# A helical minibinder on a DUF3368 protein

The target is a DUF3368 domain-containing protein from Bacteroidota, and the sequence used here may be just one domain of it.

Target sequence: MPEELVISDASPLIALVDIGRVDLLRKMYQRVLITDVVRGEIHSELPEWIEVSTDYEVQQYQLLCLELDAGEASAIALALKQTASRIILDERKGRIVAKRLNLKVTGTVGLIVKAKEAGLITSGKVVLDLLAEHGFWLSEKLKRQILARMGESENE

The site is a helical surface, with a hydrophobic middle bordered by polar and charged side chains. Facing it is a 64-residue minibinder with two helices joined by a loop.

Starting binder sequence: NADSERAAAIRRQKKIVQRLRNEYMNYVRAVKARGRKASEEEAEKERELRLALLIALVRLHMLQ

Computed backbone of the complex, before any changes:
Amino acid sequence: MPEELVISDASPLIALVDIGRVDLLRKMYQRVLITDVVRGEIHSELPEWIEVSTDYEVQQYQLLCLELDAGEASAIALALKQTASRIILDERKGRIVAKRLNLKVTGTVGLIVKAKEAGLITSGKVVLDLLAEHGFWLSEKLKRQILARMGESENE
Amino acid sequence: NADSERAAAIRRQKKIVQRLRNEYMNYVRAVKARGRKASEEEAEKERELRLALLIALVRLHMLQ
Repeated sequence: MPEELVISDASPLIALVDIGRVDLLRKMYQRVLITDVVRGEIHSELPEWIEVSTDYEVQQYQLLCLELDAGEASAIALALKQTASRIILDERKGRIVAKRLNLKVTGTVGLIVKAKEAGLITSGKVVLDLLAEHGFWLSEKLKRQILARMGESENE
Repeated sequence: NADSERAAAIRRQKKIVQRLRNEYMNYVRAVKARGRKASEEEAEKERELRLALLIALVRLHMLQ
């Protein structure tokens, strides 16, 4: 079976750390990579199994920095060096760039849905509420759609 | 062969980059020449042209 490698930007990883669910990445992926730039943006401790890599083309990173923040730019540049890689990005422009460069892109919410489908989350509502408490905004319409996709009603 | 196809791909990508650079600069110049603040529609088109140019530059680097 092919290996599943994921590369994360800082914001999605911080969100998972904040809600106490960084374990989801270990359970879903064989390797989890961040860049040295992304590591520098994260001030909390990280599990040892999250690998820090500098294996990206500096010129690609510099070009991407013309439009993207440094963390996103470095994460995309790292992903461009990897075969069959996936990148976790939430910012609109970074997601557009990654998709146009033919990278597989997942957001934090998409990761939560996949984790629920894999049986790794008991209550998606609890996880989404925790994300909201830590500043991860979702419209009420989108939240209802996500909960329905996870088989959960919105009744309190 | 693969080397000849790669060289041809690089030449095509360089032309794409030059075209997009010209499109972007001409658009920025044209909007500026109107002497007023860009509308939201004009700002959106500038962002799209700039982003297309960026992506083309990264693709060129990937070929080399």

The structures and the effects on binding all come from prediction, so they are plausible estimates and have not been measured.

On the target, the hydrophobic residues include Leu63, Leu64, Leu80, Val97 and Leu101. Around them lie Gln59, Gln60, Glu67 and the basic Arg92, Lys93 and Arg100. The starting binder lays its second helix across this surface, with contacts running from Arg50 to Met62. Each variant carries a single edit and is compared with the parent sequence, meaning the best design at that point.

## The binder's helices and the Glu67 patch

Y27Q leaves the modelled interaction essentially unchanged. The position is on the binder's first helix, where neither tyrosine nor glutamine makes steady contact with the target. Trading an aromatic ring for an amide here seems to matter little, and the parent sequence keeps Tyr27.

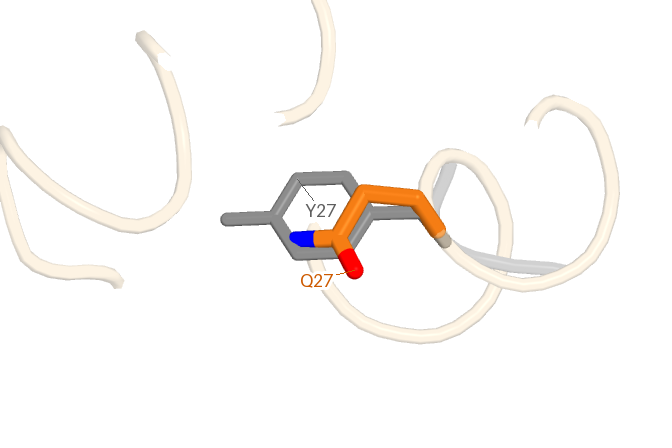
Y27Q, with no target residue near enough to draw; in the close-ups the old side chain is gray, the new one orange and any target residues blue. Dashes in these pictures mark polar contacts in a single prediction; a bond that most other predictions lack is treated as absent in the text.

With R50A, the modelled interaction gets much weaker. The binder's Arg50 packs against the target's Glu67 and forms a salt bridge with it, despite the like charge of the target's Lys93 nearby. Alanine can make no salt bridge, and it touches Leu63 instead as the whole binder shifts. The first helix comes into contact, with Arg21 hydrogen-bonding to the target's Gln59 and Tyr24 resting on Leu63 and Leu66. Meanwhile the binder's Leu54 leaves Leu63 and Glu67, and its Leu51 leaves Val97. I infer that the arginine helps hold the second helix in register. It stays.

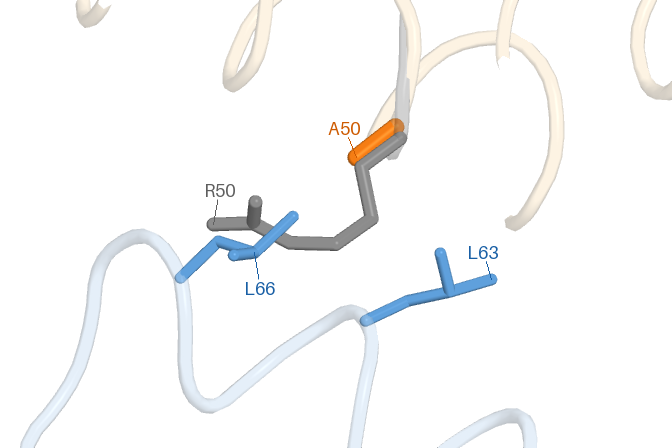
R50A near the target's Leu63 and Leu66, with the old binder laid onto the new pose.

R59K makes no real difference to the modelled interaction. The binder's Arg59 hydrogen-bonds to the backbone of the target's Arg100, and lysine keeps that bond while also packing on Leu101. The binder's Leu54 picks up Leu66 as well. Both side chains put a donor at the end of a long, flexible arm, which is probably why either will serve. The edit is not carried forward.

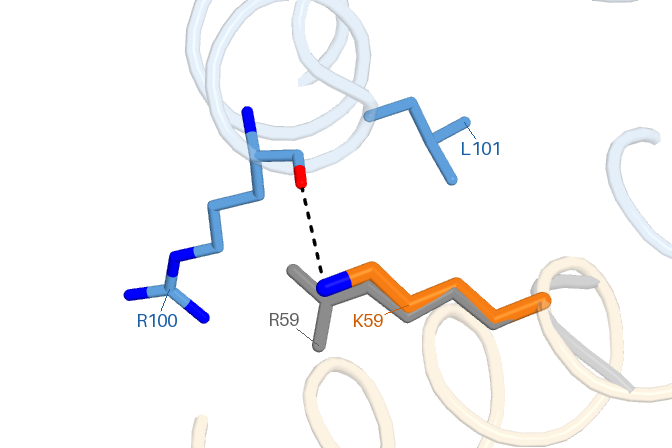
R59K beside the target's Arg100 and Leu101.

After L51I, the modelled interaction is about as strong as before. The binder's Leu51 lies against the target's Glu67, Lys93 and Val97, whereas isoleucine, which branches closer to the backbone, retains only Lys93. The lost contacts carry no evident cost, suggesting that the exact shape of this hydrophobic side chain is not critical. Leucine remains.

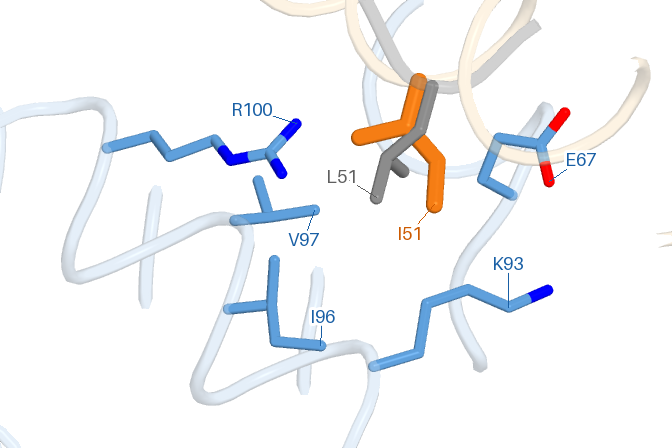
L51I among the target's Glu67, Lys93, Ile96, Val97 and Arg100.

L54R weakens the modelled interaction sharply. The binder's Leu54 packs on the target's Leu63 and Glu67. Arginine might look like a natural partner for that glutamate, but it forms no salt bridge, merely packing on Glu67 and Leu66 and giving up Leu63. The binder's Arg50 also loses its packing on Glu67. A long, charged side chain probably fits this spot poorly and disturbs its neighbour, so Leu54 is kept.

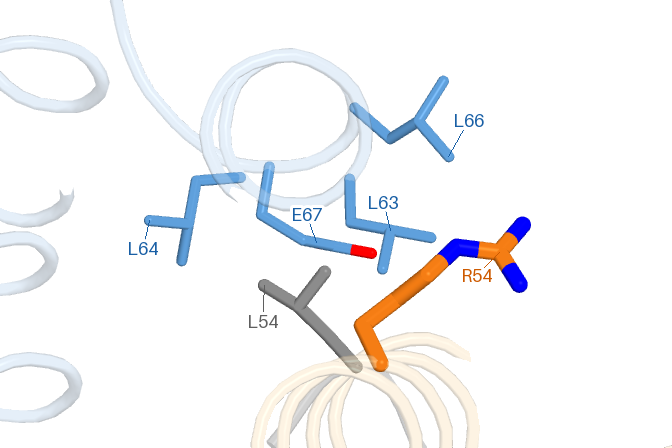
L54R with the target's Leu63, Leu64, Leu66 and Glu67.

## Around Arg100 and Leu101, and away from the site

The modelled interaction becomes far weaker with I55Y. In the parent sequence, the binder's Ile55 packs against the target's Arg100, whose side chain offers a nonpolar stretch below its charged tip. The tyrosine variant has no reliably predicted pose, so its contacts cannot be read. The ring may simply be too large for the space, though that is a guess. The edit is dropped.

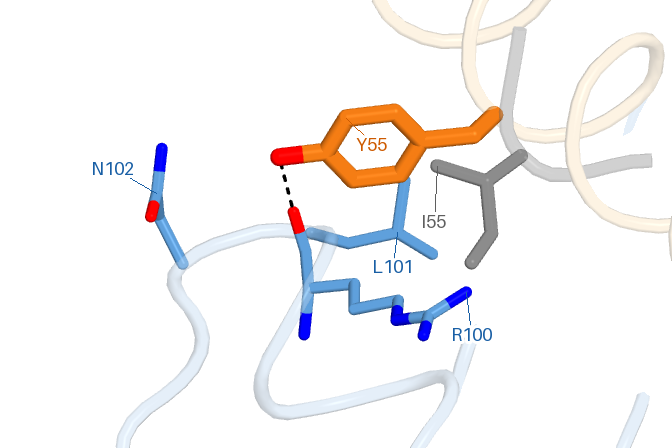
I55Y near the target's Arg100, Leu101 and Asn102.

N26A has no appreciable effect on the modelled interaction. Alanine generally suits a helix better than asparagine does, but this position on the binder's first helix makes no lasting target contact with either residue. Asn26 stays in the parent sequence.

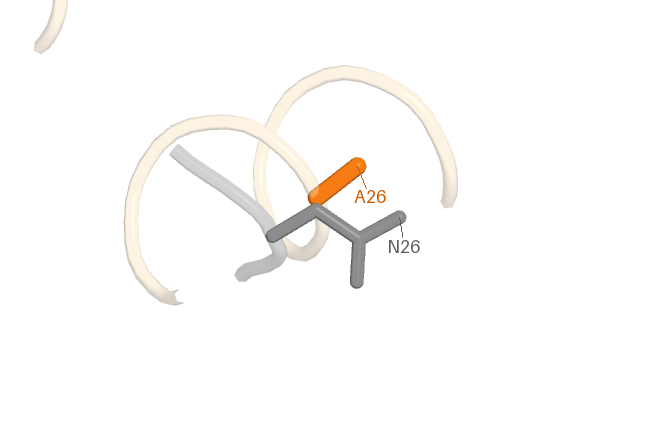
N26A, with no target residue close enough to be shown.

With V58T, the modelled interaction gets weaker. The binder's Val58 sits among the target's Leu63, Leu64 and Leu101. Threonine has nearly the same shape, with a hydroxyl in place of a methyl, yet of those leucines it keeps only Leu101, and it now touches Gln60. A turn further along, the binder's His61 loses its packing on the target's Glu57 and its hydrogen bonds to Gln59 and Gln60. The likely difficulty is placing a polar group in a hollow lined with leucines. Valine is retained.

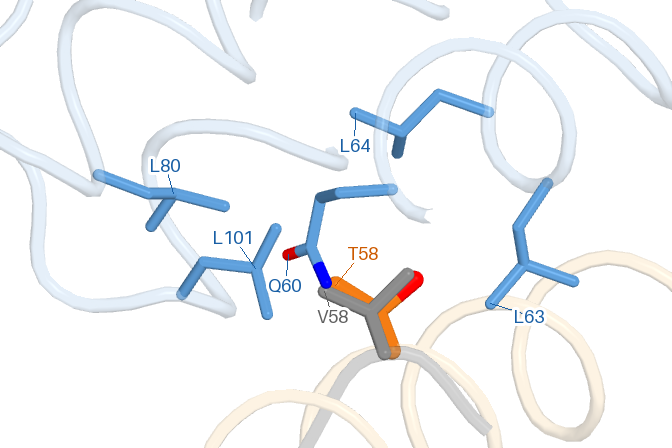
V58T surrounded by the target's Gln60, Leu63, Leu64, Leu80 and Leu101.

I55A leaves the modelled interaction about where it was. Alanine still packs on the target's Arg100 and also reaches Leu101, while the contacts elsewhere rearrange. The binder's Glu44 forms a salt bridge with Arg92, its Arg47 meets Lys93 and its Leu51 meets Ile96. Toward the other end, its Leu57 lets go of Leu63 and its His61 of Glu57. These gains and losses may offset each other, and the full bulk of isoleucine appears to be optional. With no net gain, the parent sequence keeps Ile55.

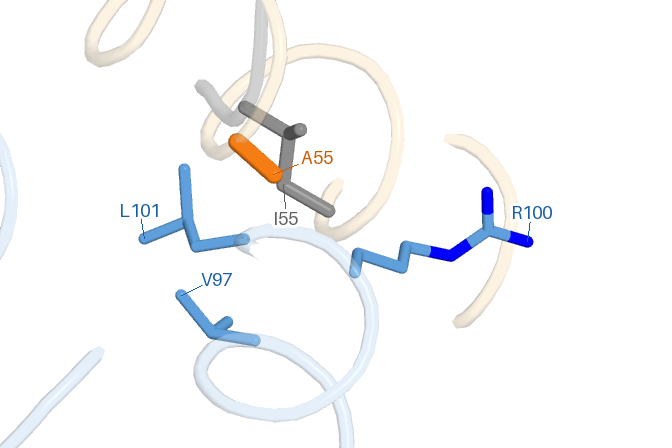
I55A facing the target's Val97, Arg100 and Leu101.

I55D makes the modelled interaction much weaker. A negative charge beside the target's Arg100 sounds attractive, but the isoleucine's packing gives way to a complex that the prediction cannot place with confidence. Since alanine is tolerated, a smaller side chain is unlikely to be the cause. More plausibly, a short carboxylate sits badly so near the hydrophobic surface, and aspartate is also a poor helix former. The edit is not taken up.

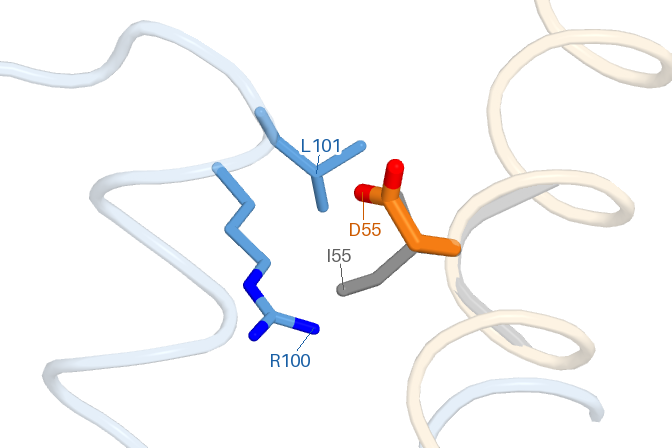
I55D near the target's Arg100 and Leu101, with the variant laid onto the earlier design's pose.

For S39T, the modelled interaction holds level. This residue belongs to the loop between the binder's helices, and neither serine nor threonine engages the target in a sustained way. The added methyl has nothing on the target to pack against, and Ser39 remains.

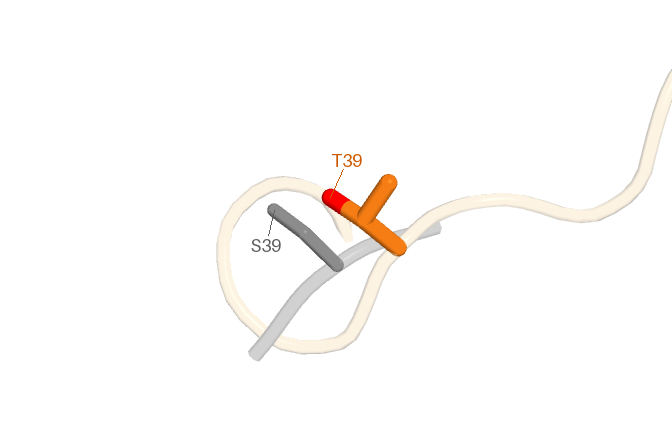
S39T, with no target residue within drawing range.

## The Gln59 and Arg92 edges

H61A makes the modelled interaction stronger. The binder's His61 packs on the target's Glu57, Gln59 and Gln60 and hydrogen-bonds to both glutamines, while alanine only rests against Gln59. The contacts alone do not explain the gain. Hydrogen bonds at an exposed edge often earn little because water can make them too, and a small residue that favors a helix may sit more easily here. The result also suggests that V58T suffered more from its poorer leucine packing than from the lost histidine contacts. Ala61 enters the parent sequence.

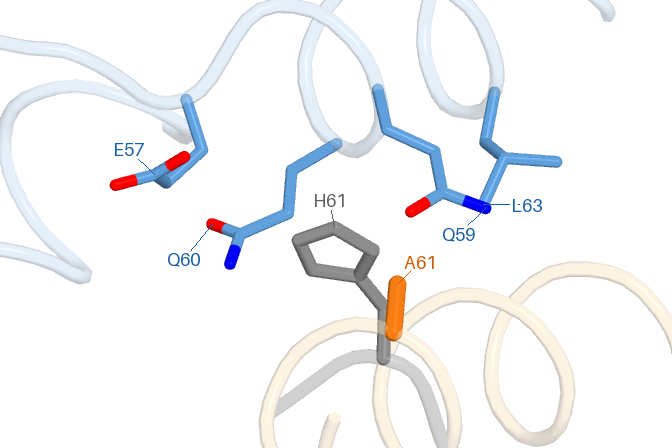
H61A next to the target's Glu57, Gln59, Gln60 and Leu63.

With R47E, the modelled interaction gets stronger. The binder's Arg47 has no steady partner, and it brings a positive charge toward the target's Arg92 and Lys93. Glutamate reverses that charge and forms a salt bridge with Arg92. The hydrophobic packing adjusts too, as the target's Val97 passes from the binder's Leu51 to its Ile55. The better charge match is the most likely source of the gain. Glu47 is carried forward, so the parent sequence now contains both H61A and R47E.

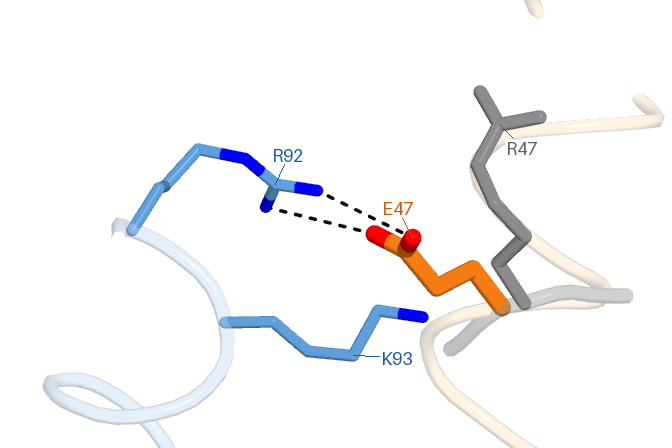
R47E opposite the target's Arg92 and Lys93.

## The hydrophobic middle and its margins

I55V changes the modelled interaction very little. In the current parent sequence, the binder's Ile55 packs on the target's Val97, Arg100 and Leu101. Valine keeps all of these, and the binder's Glu47 adds some packing on Lys93. This fits the earlier variants, in which a small nonpolar residue is accepted here while an aromatic or an acid is not. Isoleucine stays.

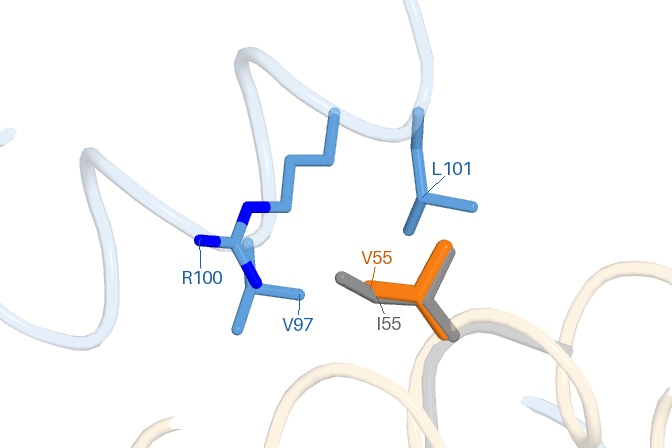
I55V against the target's Val97, Arg100 and Leu101.

L54Y leaves the modelled interaction far weaker. Where the binder's leucine packs on the target's Leu63 and Glu67, tyrosine packs on Leu64, Glu67 and Val97 and hydrogen-bonds to the backbone of Leu64. That looks productive in isolation, but the position no longer touches Leu63, and its neighbours suffer. The binder's Arg50 and Leu51 stop packing on Glu67, and its Leu57 comes off Leu63. As with arginine, a larger side chain seems to unsettle the fit around it. The parent sequence retains Leu54.

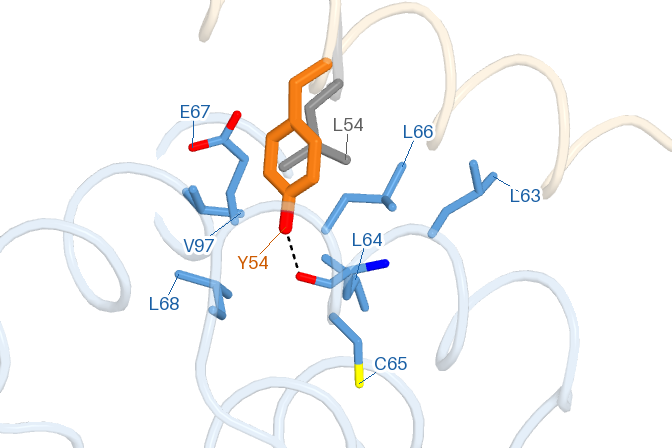
L54Y with the target's stretch from Leu63 to Leu68, and Val97.

The modelled interaction is roughly the same with A52T. The binder's Ala52 has no consistent target contact, whereas threonine hydrogen-bonds to the target's Arg100, and the binder's Glu48 gains a salt bridge to the same arginine. These new polar contacts bring no clear benefit, perhaps because they are exposed to water, and the edit is left out.

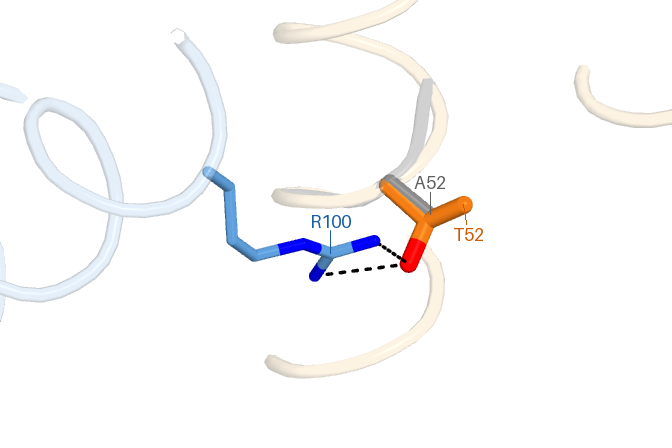
A52T beside the target's Arg100.

E40K neither strengthens nor weakens the modelled interaction noticeably. It reverses a charge at the start of the binder's second helix, but neither residue has a stable contact with the target. Unlike position 47, this one is presumably too far from the target's basic residues for its charge to count. Glu40 is kept.

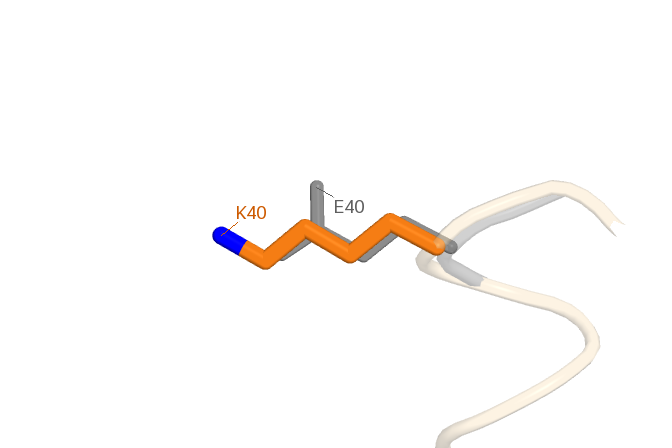
E40K, with no target residue near enough to appear.

With V58F, the modelled interaction gets much weaker. Phenylalanine keeps the valine's contacts with the target's Leu63, Leu64 and Leu101 and extends to Gln60 and Leu80. Around it, however, the binder's Leu54 moves from Leu63 to Leu66, its Leu57 loses Leu63 and its Ala61 loses Gln59. My reading is that the ring overfills the hollow and props the helix away from the surface. Together with threonine, this points to a position that needs to be both nonpolar and compact, and Val58 remains.

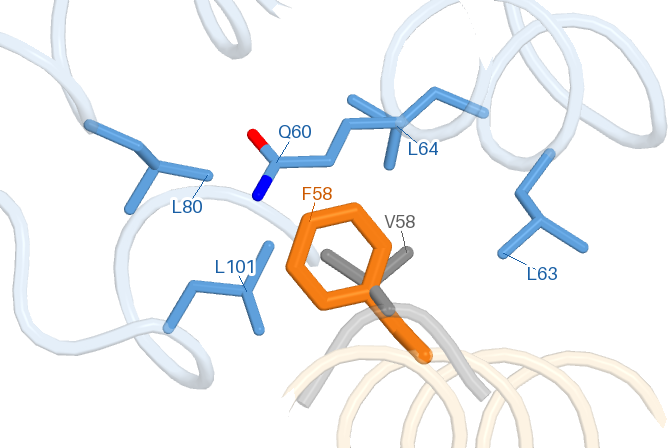
V58F among the target's Gln60, Leu63, Leu64, Leu80 and Leu101.

E44D leaves the modelled interaction much as it is. The edit shortens an acidic side chain on the binder's second helix without changing its charge. Although Glu44 reaches the target's Arg92 in the I55A variant, it has no steady contact in this parent sequence, and aspartate has none either. The glutamate stays.

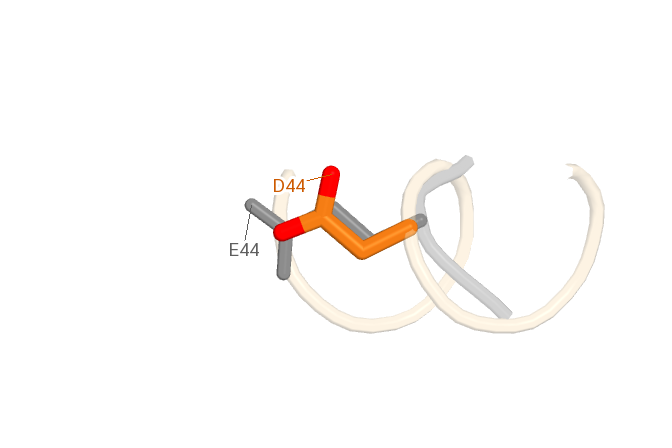
E44D, with no target residue close enough to draw.

## The whole interface

The best design overall is the starting binder with H61A and R47E. Its modelled interaction is stronger than that of the start, and its interface is predicted with confidence.

Final binder sequence: NADSERAAAIRRQKKIVQRLRNEYMNYVRAVKARGRKASEEEAEKEEELRLALLIALVRLAMLQ

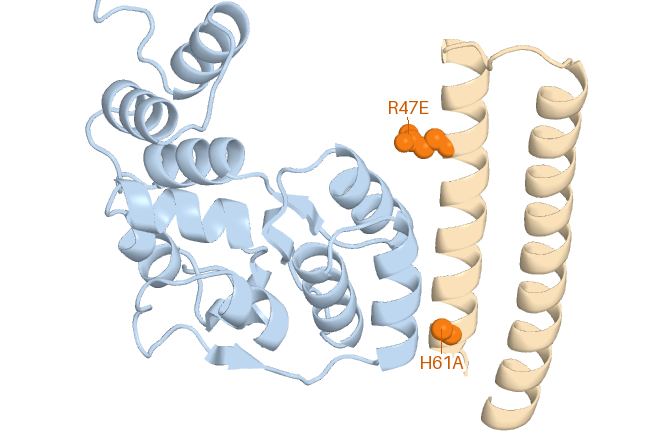
The final complex, with the target pale blue, the binder pale orange and the side chains changed by R47E and H61A as orange spheres.

## What this target wants from a binder

The predictions favor a helix that lays modestly sized aliphatic side chains on the target's hydrophobic middle. The binder's Leu54, against Leu63 and Glu67, and its Val58, among Leu63, Leu64 and Leu101, are preferred over every replacement tried. Position 55, facing Val97, Arg100 and Leu101, accepts isoleucine, valine or alanine, and position 51 accepts leucine or isoleucine. The binder's Leu57 and Met62 extend the packing to Leu63 and Leu80, though neither is varied here.

Around that core, the predictions favor an arginine at binder position 50 for the target's Glu67 and a glutamate at 47 for its Arg92. Arginine or lysine at 59 can reach the backbone of the target's Arg100, and alanine is preferred to histidine at 61, beside the target's Gln59. The edits tried on the first helix, in the loop and early in the second helix make little predicted difference.

The predictions argue against aromatic rings at 54, 55 or 58, and against putting charged or polar groups into that same strip, even with an opposite charge nearby on the target. Added contacts and hydrogen bonds are an unreliable guide on this surface, where the favored side chains are those that fit while letting their neighbours stay seated.